# An antibody against the transcriptional regulator ImmR

The surface we are looking at is a patch of helices and connecting loops, where charged side chains lie among aromatic ones. It belongs to ImmR, a helix-turn-helix transcriptional regulator from Lachnospiraceae.

Here is the target: MGMAVISERLIKAREFIGHNRKSFAEMLNIPYRTITNYENGSREPGSDYILKVADVCGCTTDWLLGLSDNPRSNSSYSAIVVQENDPLLKTLCANYEGLNAEGREKLVDYSDDLIQSNKYKKFVSSGILQEKA

And the starting antibody Fv: VH: DVQLQESGPSLVKPSQTLSLTCSVTGDSILFNRWSWIRKFPGNRLEYMGYVVYRGKTGYNPSLKSRISITRDTSKNQYYLDLNSVTTEDTATYYCANIVDGYWGQGTLVTVSA VL: DIVLTQSPATLSVTPGNSVSLSCRASQSVMLDLHWYQQKSHESPRLLIKYTSFRISGIPSRFRGRGRGTRFRLSINSVETEDFGMYFCQQVFENPSTFGGGTKLEIK

Predicted structure:
Amino acid sequence: MGMAVISERLIKAREFIGHNRKSFAEMLNIPYRTITNYENGSREPGSDYILKVADVCGCTTDWLLGLSDNPRSNSSYSAIVVQENDPLLKTLCANYEGLNAEGREKLVDYSDDLIQSNKYKKFVSSGILQEKA
Amino acid sequence: DVQLQESGPSLVKPSQTLSLTCSVTGDSILFNRWSWIRKFPGNRLEYMGYVVYRGKTGYNPSLKSRISITRDTSKNQYYLDLNSVTTEDTATYYCANIVDGYWGQGTLVTVSA
Amino acid sequence: DIVLTQSPATLSVTPGNSVSLSCRASQSVMLDLHWYQQKSHESPRLLIKYTSFRISGIPSRFRGRGRGTRFRLSINSVETEDFGMYFCQQVFENPSTFGGGTKLEIK
Repeated sequence: MGMAVISERLIKAREFIGHNRKSFAEMLNIPYRTITNYENGSREPGSDYILKVADVCGCTTDWLLGLSDNPRSNSSYSAIVVQENDPLLKTLCANYEGLNAEGREKLVDYSDDLIQSNKYKKFVSSGILQEKA
Repeated sequence: DVQLQESGPSLVKPSQTLSLTCSVTGDSILFNRWSWIRKFPGNRLEYMGYVVYRGKTGYNPSLKSRISITRDTSKNQYYLDLNSVTTEDTATYYCANIVDGYWGQGTLVTVSA
Repeated sequence: DIVLTQSPATLSVTPGNSVSLSCRASQSVMLDLHWYQQKSHESPRLLIKYTSFRISGIPSRFRGRGRGTRFRLSINSVETEDFGMYFCQQVFENPSTFGGGTKLEIK
């Protein structure tokens, strides 16, 4: 097992999303010392921690484990929306990425119109929430 | 390889907004952590802030009323806006990906009347 | 904010000799301290992360140690390319802060 590789990649994965050890520990509800021990190699993380880091930080488990040189999968845009387990949102994000600049502006404008109408505001289901105006 | 390049004015008048651009080649700014750091005369470094995944930002509290870091993922660029500058904001400004250790060359910005 | 105090401000050394640079934190930063080198007219170069993790490509003559509030960067057998400024940075809490630097110069 490549302990030096996994330790280094655990550090990088956390740093990718703007967290120091202290704030990452708070976000995951895990002791600071546990994170430090995983990252310096004094304790080997279990699969549950590796899966959690991959999920929260938007990287692949293969990259964390040193089996790949690419921290991101072919579904990099799926990683952006991973916390939003919503098939419609997944489709919307894919469509957004396939549009040119004019098309993206039209999409945002339409979503604004739907919100302003109040007819489609929900307490049951929702439309677009990622980085939209 | 990843390269970062700062661009913008070298002279800004007091009370104006300092605006800088960082152009990134060799990697996508969609992910990772993209920072602004400045070095004052006398070698004092200050971490100003960053932009990450989904456009989330983190700012040095001493600057949070004046600083804005934004990005344009279609141009693979990210930006610094620092409002209401004074002569004390005279510094060399660096854009950096400190996670992977890539820094721009730095650009000196002088704030004077 | 956590203040990092580096000493000495300037260190003169003949190539081939060894040196140790000091960084002291105003409160414990645990192991969350980095070291940078900055040569004249260049951008900073990350040497060591988290006290002792040398970055790939950094010569083994650079070694970091410390814990809590006291940290040192050692350079064994200083080479001519090693002259320049050295900074420590704490990444324990926000805002991250830097030391004032130590200038390593030939003599």

All structures and binding effects here were computed, and none was measured at the bench. I'll call antibody residues heavy or light, numbered sequentially along each chain. Each round made swaps in the working design, the best one so far.

## Around target Glu15 and Tyr32

Round one put lysine in place of heavy Arg33, which rested on target Gly18, and methionine in place of light Phe53, which touched target Asn40. The substitutions enhanced predicted affinity and were kept. The antibody shifted, the methionine still met Asn40, and the lysine formed a salt bridge with target Glu15. That charge pairing plausibly helped, though neither swap was tested alone.

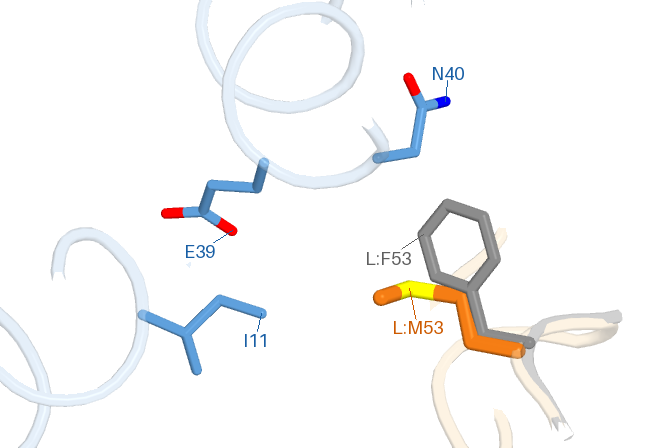
Methionine (orange) in place of light Phe53 (gray), with target Ile11, Glu39 and Asn40 (blue). In every panel, a dashed line is a polar contact in that particular model; the text follows the consensus of the predictions, so the two can differ.

Round two tried histidine in place of light Phe92, which lay against target Lys22 and Tyr32, and glycine in place of light Asn94, which grazed target Asn20. Predicted affinity was far lower than the working design's, and no reliable pose emerged. Glycine may have loosened the loop, but I can't separate the swaps.

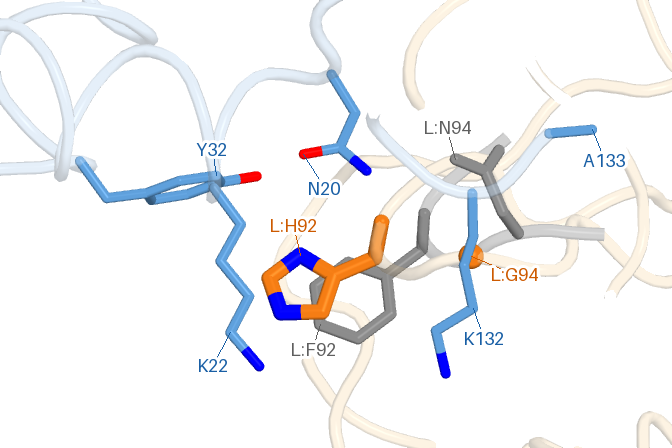
Histidine and glycine in place of light Phe92 and Asn94, near target Asn20, Lys22 and Tyr32.

Round three brought glycine in place of heavy Asn32, which touched target Phe16, and leucine in place of light Asp32, which salt-bridged target Arg21 and hydrogen-bonded to target Tyr32. Placed in the working design, they sharply weakened modelled binding. The pose became uncertain, perhaps because leucine can make neither polar bond.

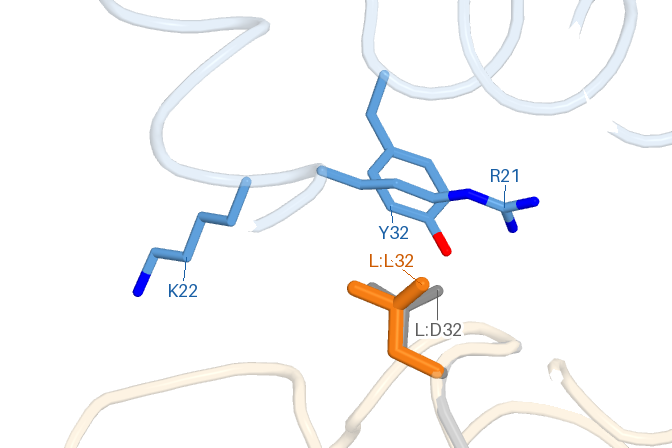
Leucine in place of light Asp32, near target Arg21, Lys22 and Tyr32.

Round four put valine in place of that same light Asp32 and alanine in place of light Phe92, both neighbours of target Tyr32. The substitutions greatly reduced predicted affinity, leaving no convincing complex. Losing a charge and a ring together probably stripped this patch of support.

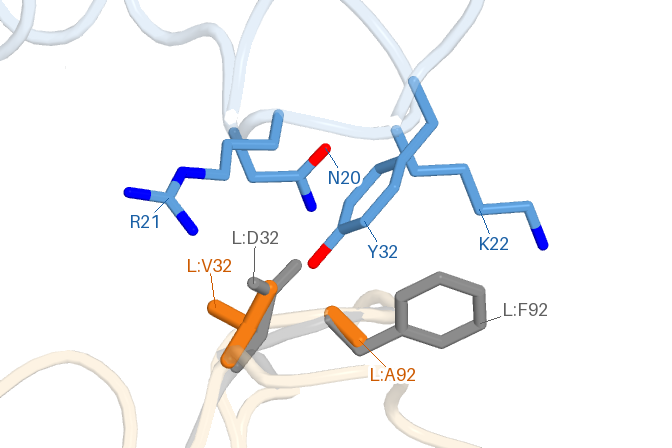
Valine and alanine in place of light Asp32 and Phe92, near target Arg21, Lys22 and Tyr32.

## The heavy-chain loops

Round five tried tryptophan in place of heavy Val99, which sat against target Glu15, and asparagine in place of heavy Asp100, which paired with target Lys12. This variant's computed affinity was far lower, and its placement was unresolved. The ring's bulk, the lost charge or both could have been responsible.

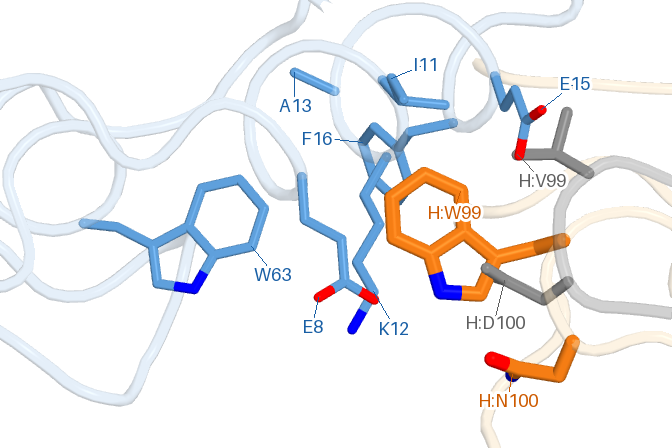
Tryptophan and asparagine in place of heavy Val99 and Asp100, near target Ile11, Lys12 and Glu15.

Round six repeated tryptophan in place of heavy Val99, now with threonine in place of heavy Phe31, which spanned target Phe16, Pro71 and Arg72. In the working design, the pair shifted predicted binding far downward. Threonine reached only Phe16, while tryptophan touched target Ile11 and Glu15. The antibody moved, losing light-chain backbone hydrogen bonds to target Tyr32 and Asn20. Tryptophan may have pushed it aside, although the missing phenyl ring could also have mattered.

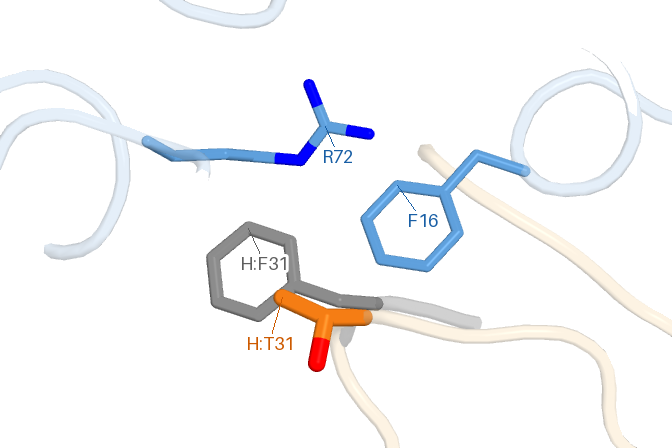
Threonine in place of heavy Phe31, near target Phe16 and Arg72.

Round seven put glutamine in place of heavy Tyr53, which leaned on target Arg72 and shared a backbone hydrogen bond with target Phe16, and tyrosine in place of light Phe92, beside target Lys22 and Tyr32. The substitutions enhanced predicted affinity, and both went forward. In a shifted pose, glutamine hydrogen-bonded to Arg72, tyrosine preserved the old ring's contacts, and heavy Leu30 reached target Ile80. An amide is a natural partner for arginine, which may explain part of the gain.

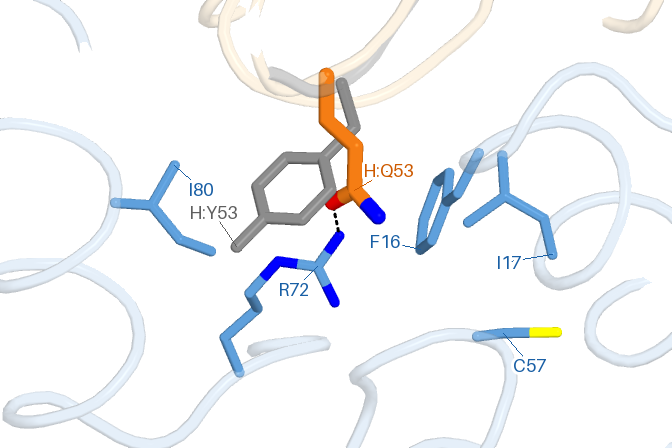
Glutamine in place of heavy Tyr53, near target Phe16, Ile17, Arg72 and Ile80.

## Between target Tyr32 and Gly18

Round eight brought glutamate in place of light Leu31, whose backbone bonded to target Tyr32, and threonine in place of light Ser52, which had no lasting partner. Predicted affinity was higher, and this became the working design. Glutamate lay against target Thr36, threonine stayed unengaged, and the Ile80 contact disappeared. These contacts don't readily explain the improvement.

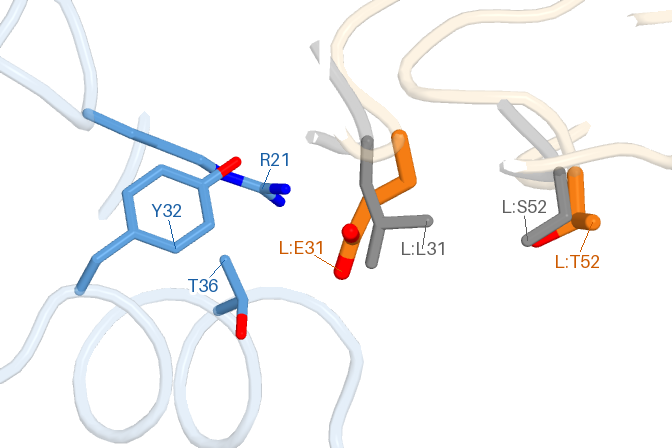
Glutamate and threonine in place of light Leu31 and Ser52, with target Arg21, Tyr32 and Thr36.

Round nine tried asparagine in place of heavy Tyr50, which covered target Gly18 and hydrogen-bonded to its backbone, and isoleucine in place of the unengaged heavy Arg54. They left modelled binding about where it was and weren't kept. Asparagine lost Gly18, but isoleucine met target Gln83, heavy Lys56 paired with target Glu97, and heavy Thr73 touched target Glu84. Gains and losses may have cancelled.

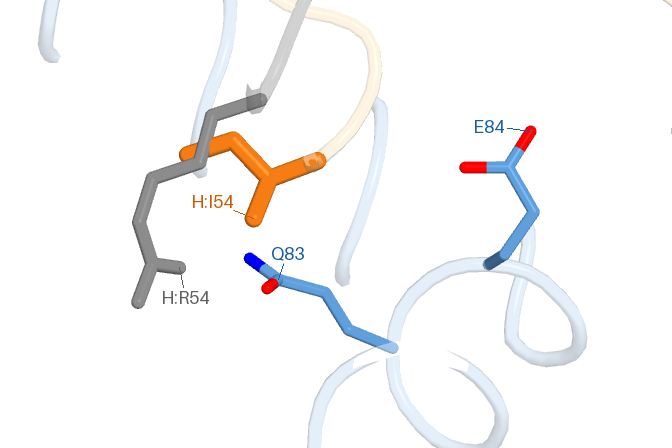
Isoleucine in place of heavy Arg54, near target Gln83 and Glu84.

Round ten put serine in place of heavy Leu30, by then without a steady contact, and isoleucine in place of light Asp32, still bonded to target Arg21 and Tyr32. The substitutions severely reduced predicted affinity and gave no dependable pose. Every hydrophobic replacement of this aspartate had fared alike, suggesting its polar bonds mattered, though each came with another swap.

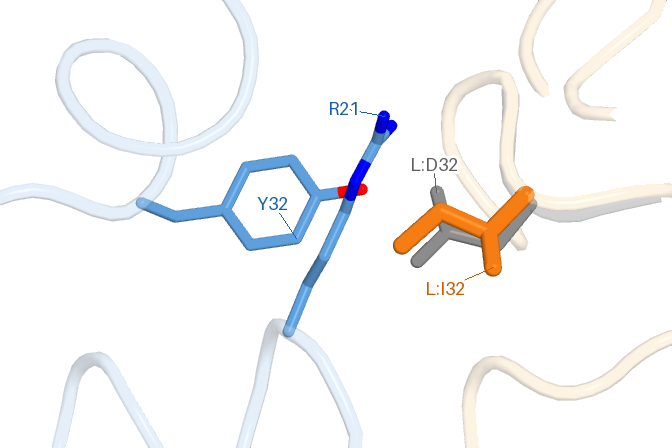
Isoleucine in place of light Asp32, near target Arg21 and Tyr32.

Round eleven brought glutamate in place of heavy Asp100, the partner of target Lys12, and histidine in place of light Tyr92, against target Lys22 and Tyr32. Computed affinity was similar, so the working design stood. Glutamate kept the salt bridge, while histidine lost Lys22 but held Tyr32 and the backbone bond to target Asn20. The pose shifted, breaking heavy Lys33's bridge while adding contacts with target Ile80 and Gln83. Histidine thus seemed tolerable, casting more suspicion on round two's glycine.

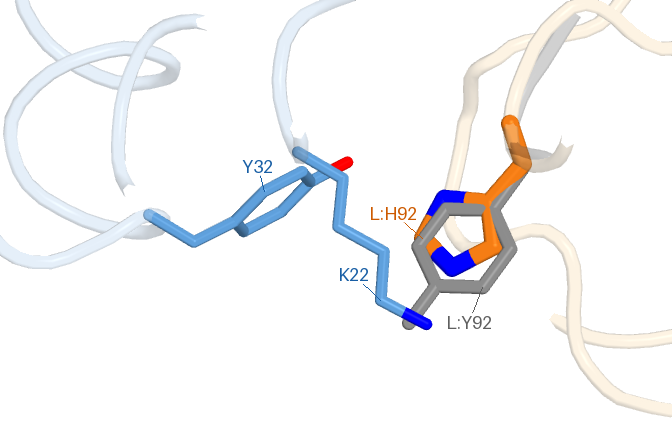
Histidine in place of light Tyr92, near target Lys22 and Tyr32.

Round twelve tried phenylalanine in place of heavy Tyr50, over target Gly18, and leucine in place of light Asn94, which brushed target Asn20. In the working design they left predicted binding essentially unchanged, and were dropped. Leucine found no regular partner. Phenylalanine still covered Gly18 without the hydrogen bond, so the hydroxyl appeared dispensable.

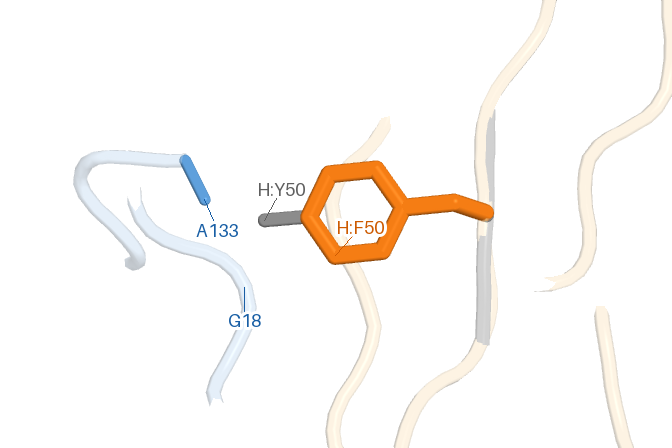
Phenylalanine in place of heavy Tyr50, with target Gly18 and Ala133.

## The third loop of each chain

Round thirteen put leucine in place of heavy Val99, against target Glu15, and aspartate in place of light Glu93, salt-bridged to target Lys22. The substitutions enhanced predicted affinity and were adopted. Both contacts persisted, and light Glu31 gained a salt bridge with target Arg33. Small changes in side-chain length may have improved the fit.

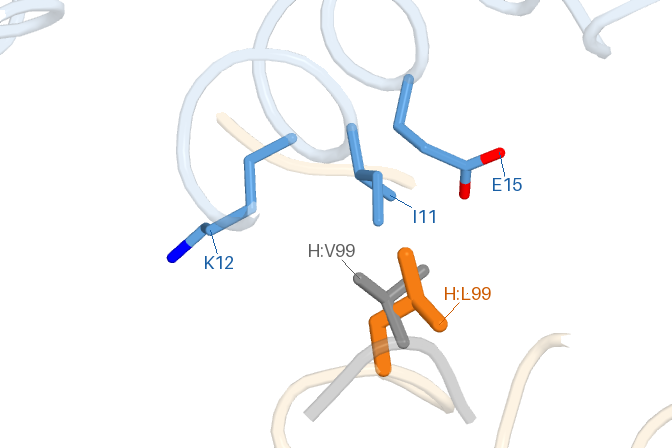
Leucine in place of heavy Val99, near target Ile11, Lys12 and Glu15.

Round fourteen tried proline in place of heavy Leu99, on target Glu15, and phenylalanine in place of light Asp93, paired with target Lys22. Predicted affinity was lower than the working design's, so neither stayed. Both touched the same partners, but the salt bridge was gone. That loss, or proline's constraint on the backbone, was the likely cost.

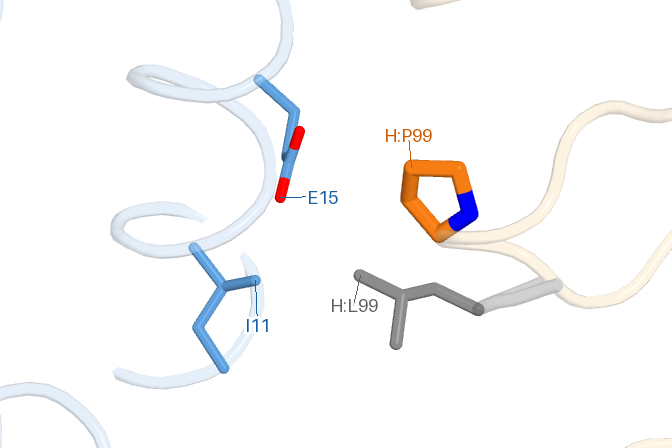
Proline in place of heavy Leu99, near target Ile11 and Glu15.

## The whole interface

The best design carried the swaps from rounds one, seven, eight and thirteen. Its interface was confidently modelled, and its predicted binding was far better than at the start.

Here is its sequence: VH: DVQLQESGPSLVKPSQTLSLTCSVTGDSILFNKWSWIRKFPGNRLEYMGYVVQRGKTGYNPSLKSRISITRDTSKNQYYLDLNSVTTEDTATYYCANILDGYWGQGTLVTVSA VL: DIVLTQSPATLSVTPGNSVSLSCRASQSVMEDLHWYQQKSHESPRLLIKYTTMRISGIPSRFRGRGRGTRFRLSINSVETEDFGMYFCQQVYDNPSTFGGGTKLEIK

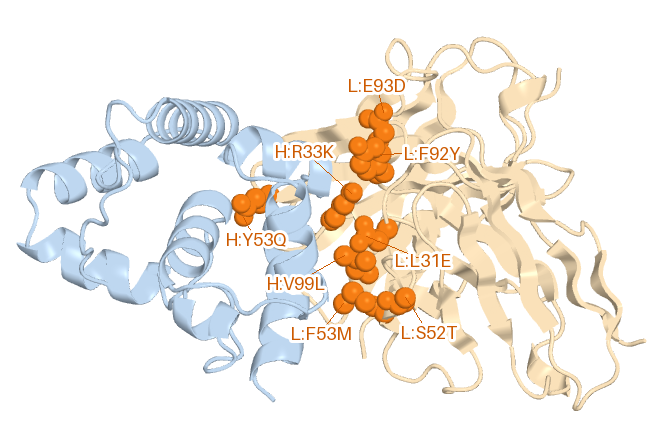
The final complex, with the target pale blue, the antibody pale orange and changed side chains as orange spheres.

So what does ImmR want? The predictions favored acids facing its basic residues: light Asp32 at target Arg21, light Asp93 at target Lys22, light Glu31 at target Arg33, and either acid at heavy 100 for target Lys12. Heavy Lys33 offered the reverse pairing with target Glu15.

They also favored rings at heavy 31 over target Phe16, Pro71 and Arg72, at heavy 50 over target Gly18, and at light 92 against target Tyr32. Glutamine suited heavy 53, beside target Arg72, and leucine suited heavy 99. Light Tyr50, never varied, held target Ile11, Arg14 and Arg21.

Because swaps came in pairs, individual blame remains an inference. Still, the predictions argued against hydrophobic residues at light 32 or 93, tryptophan or proline at heavy 99, and glycine at heavy 32 or light 94.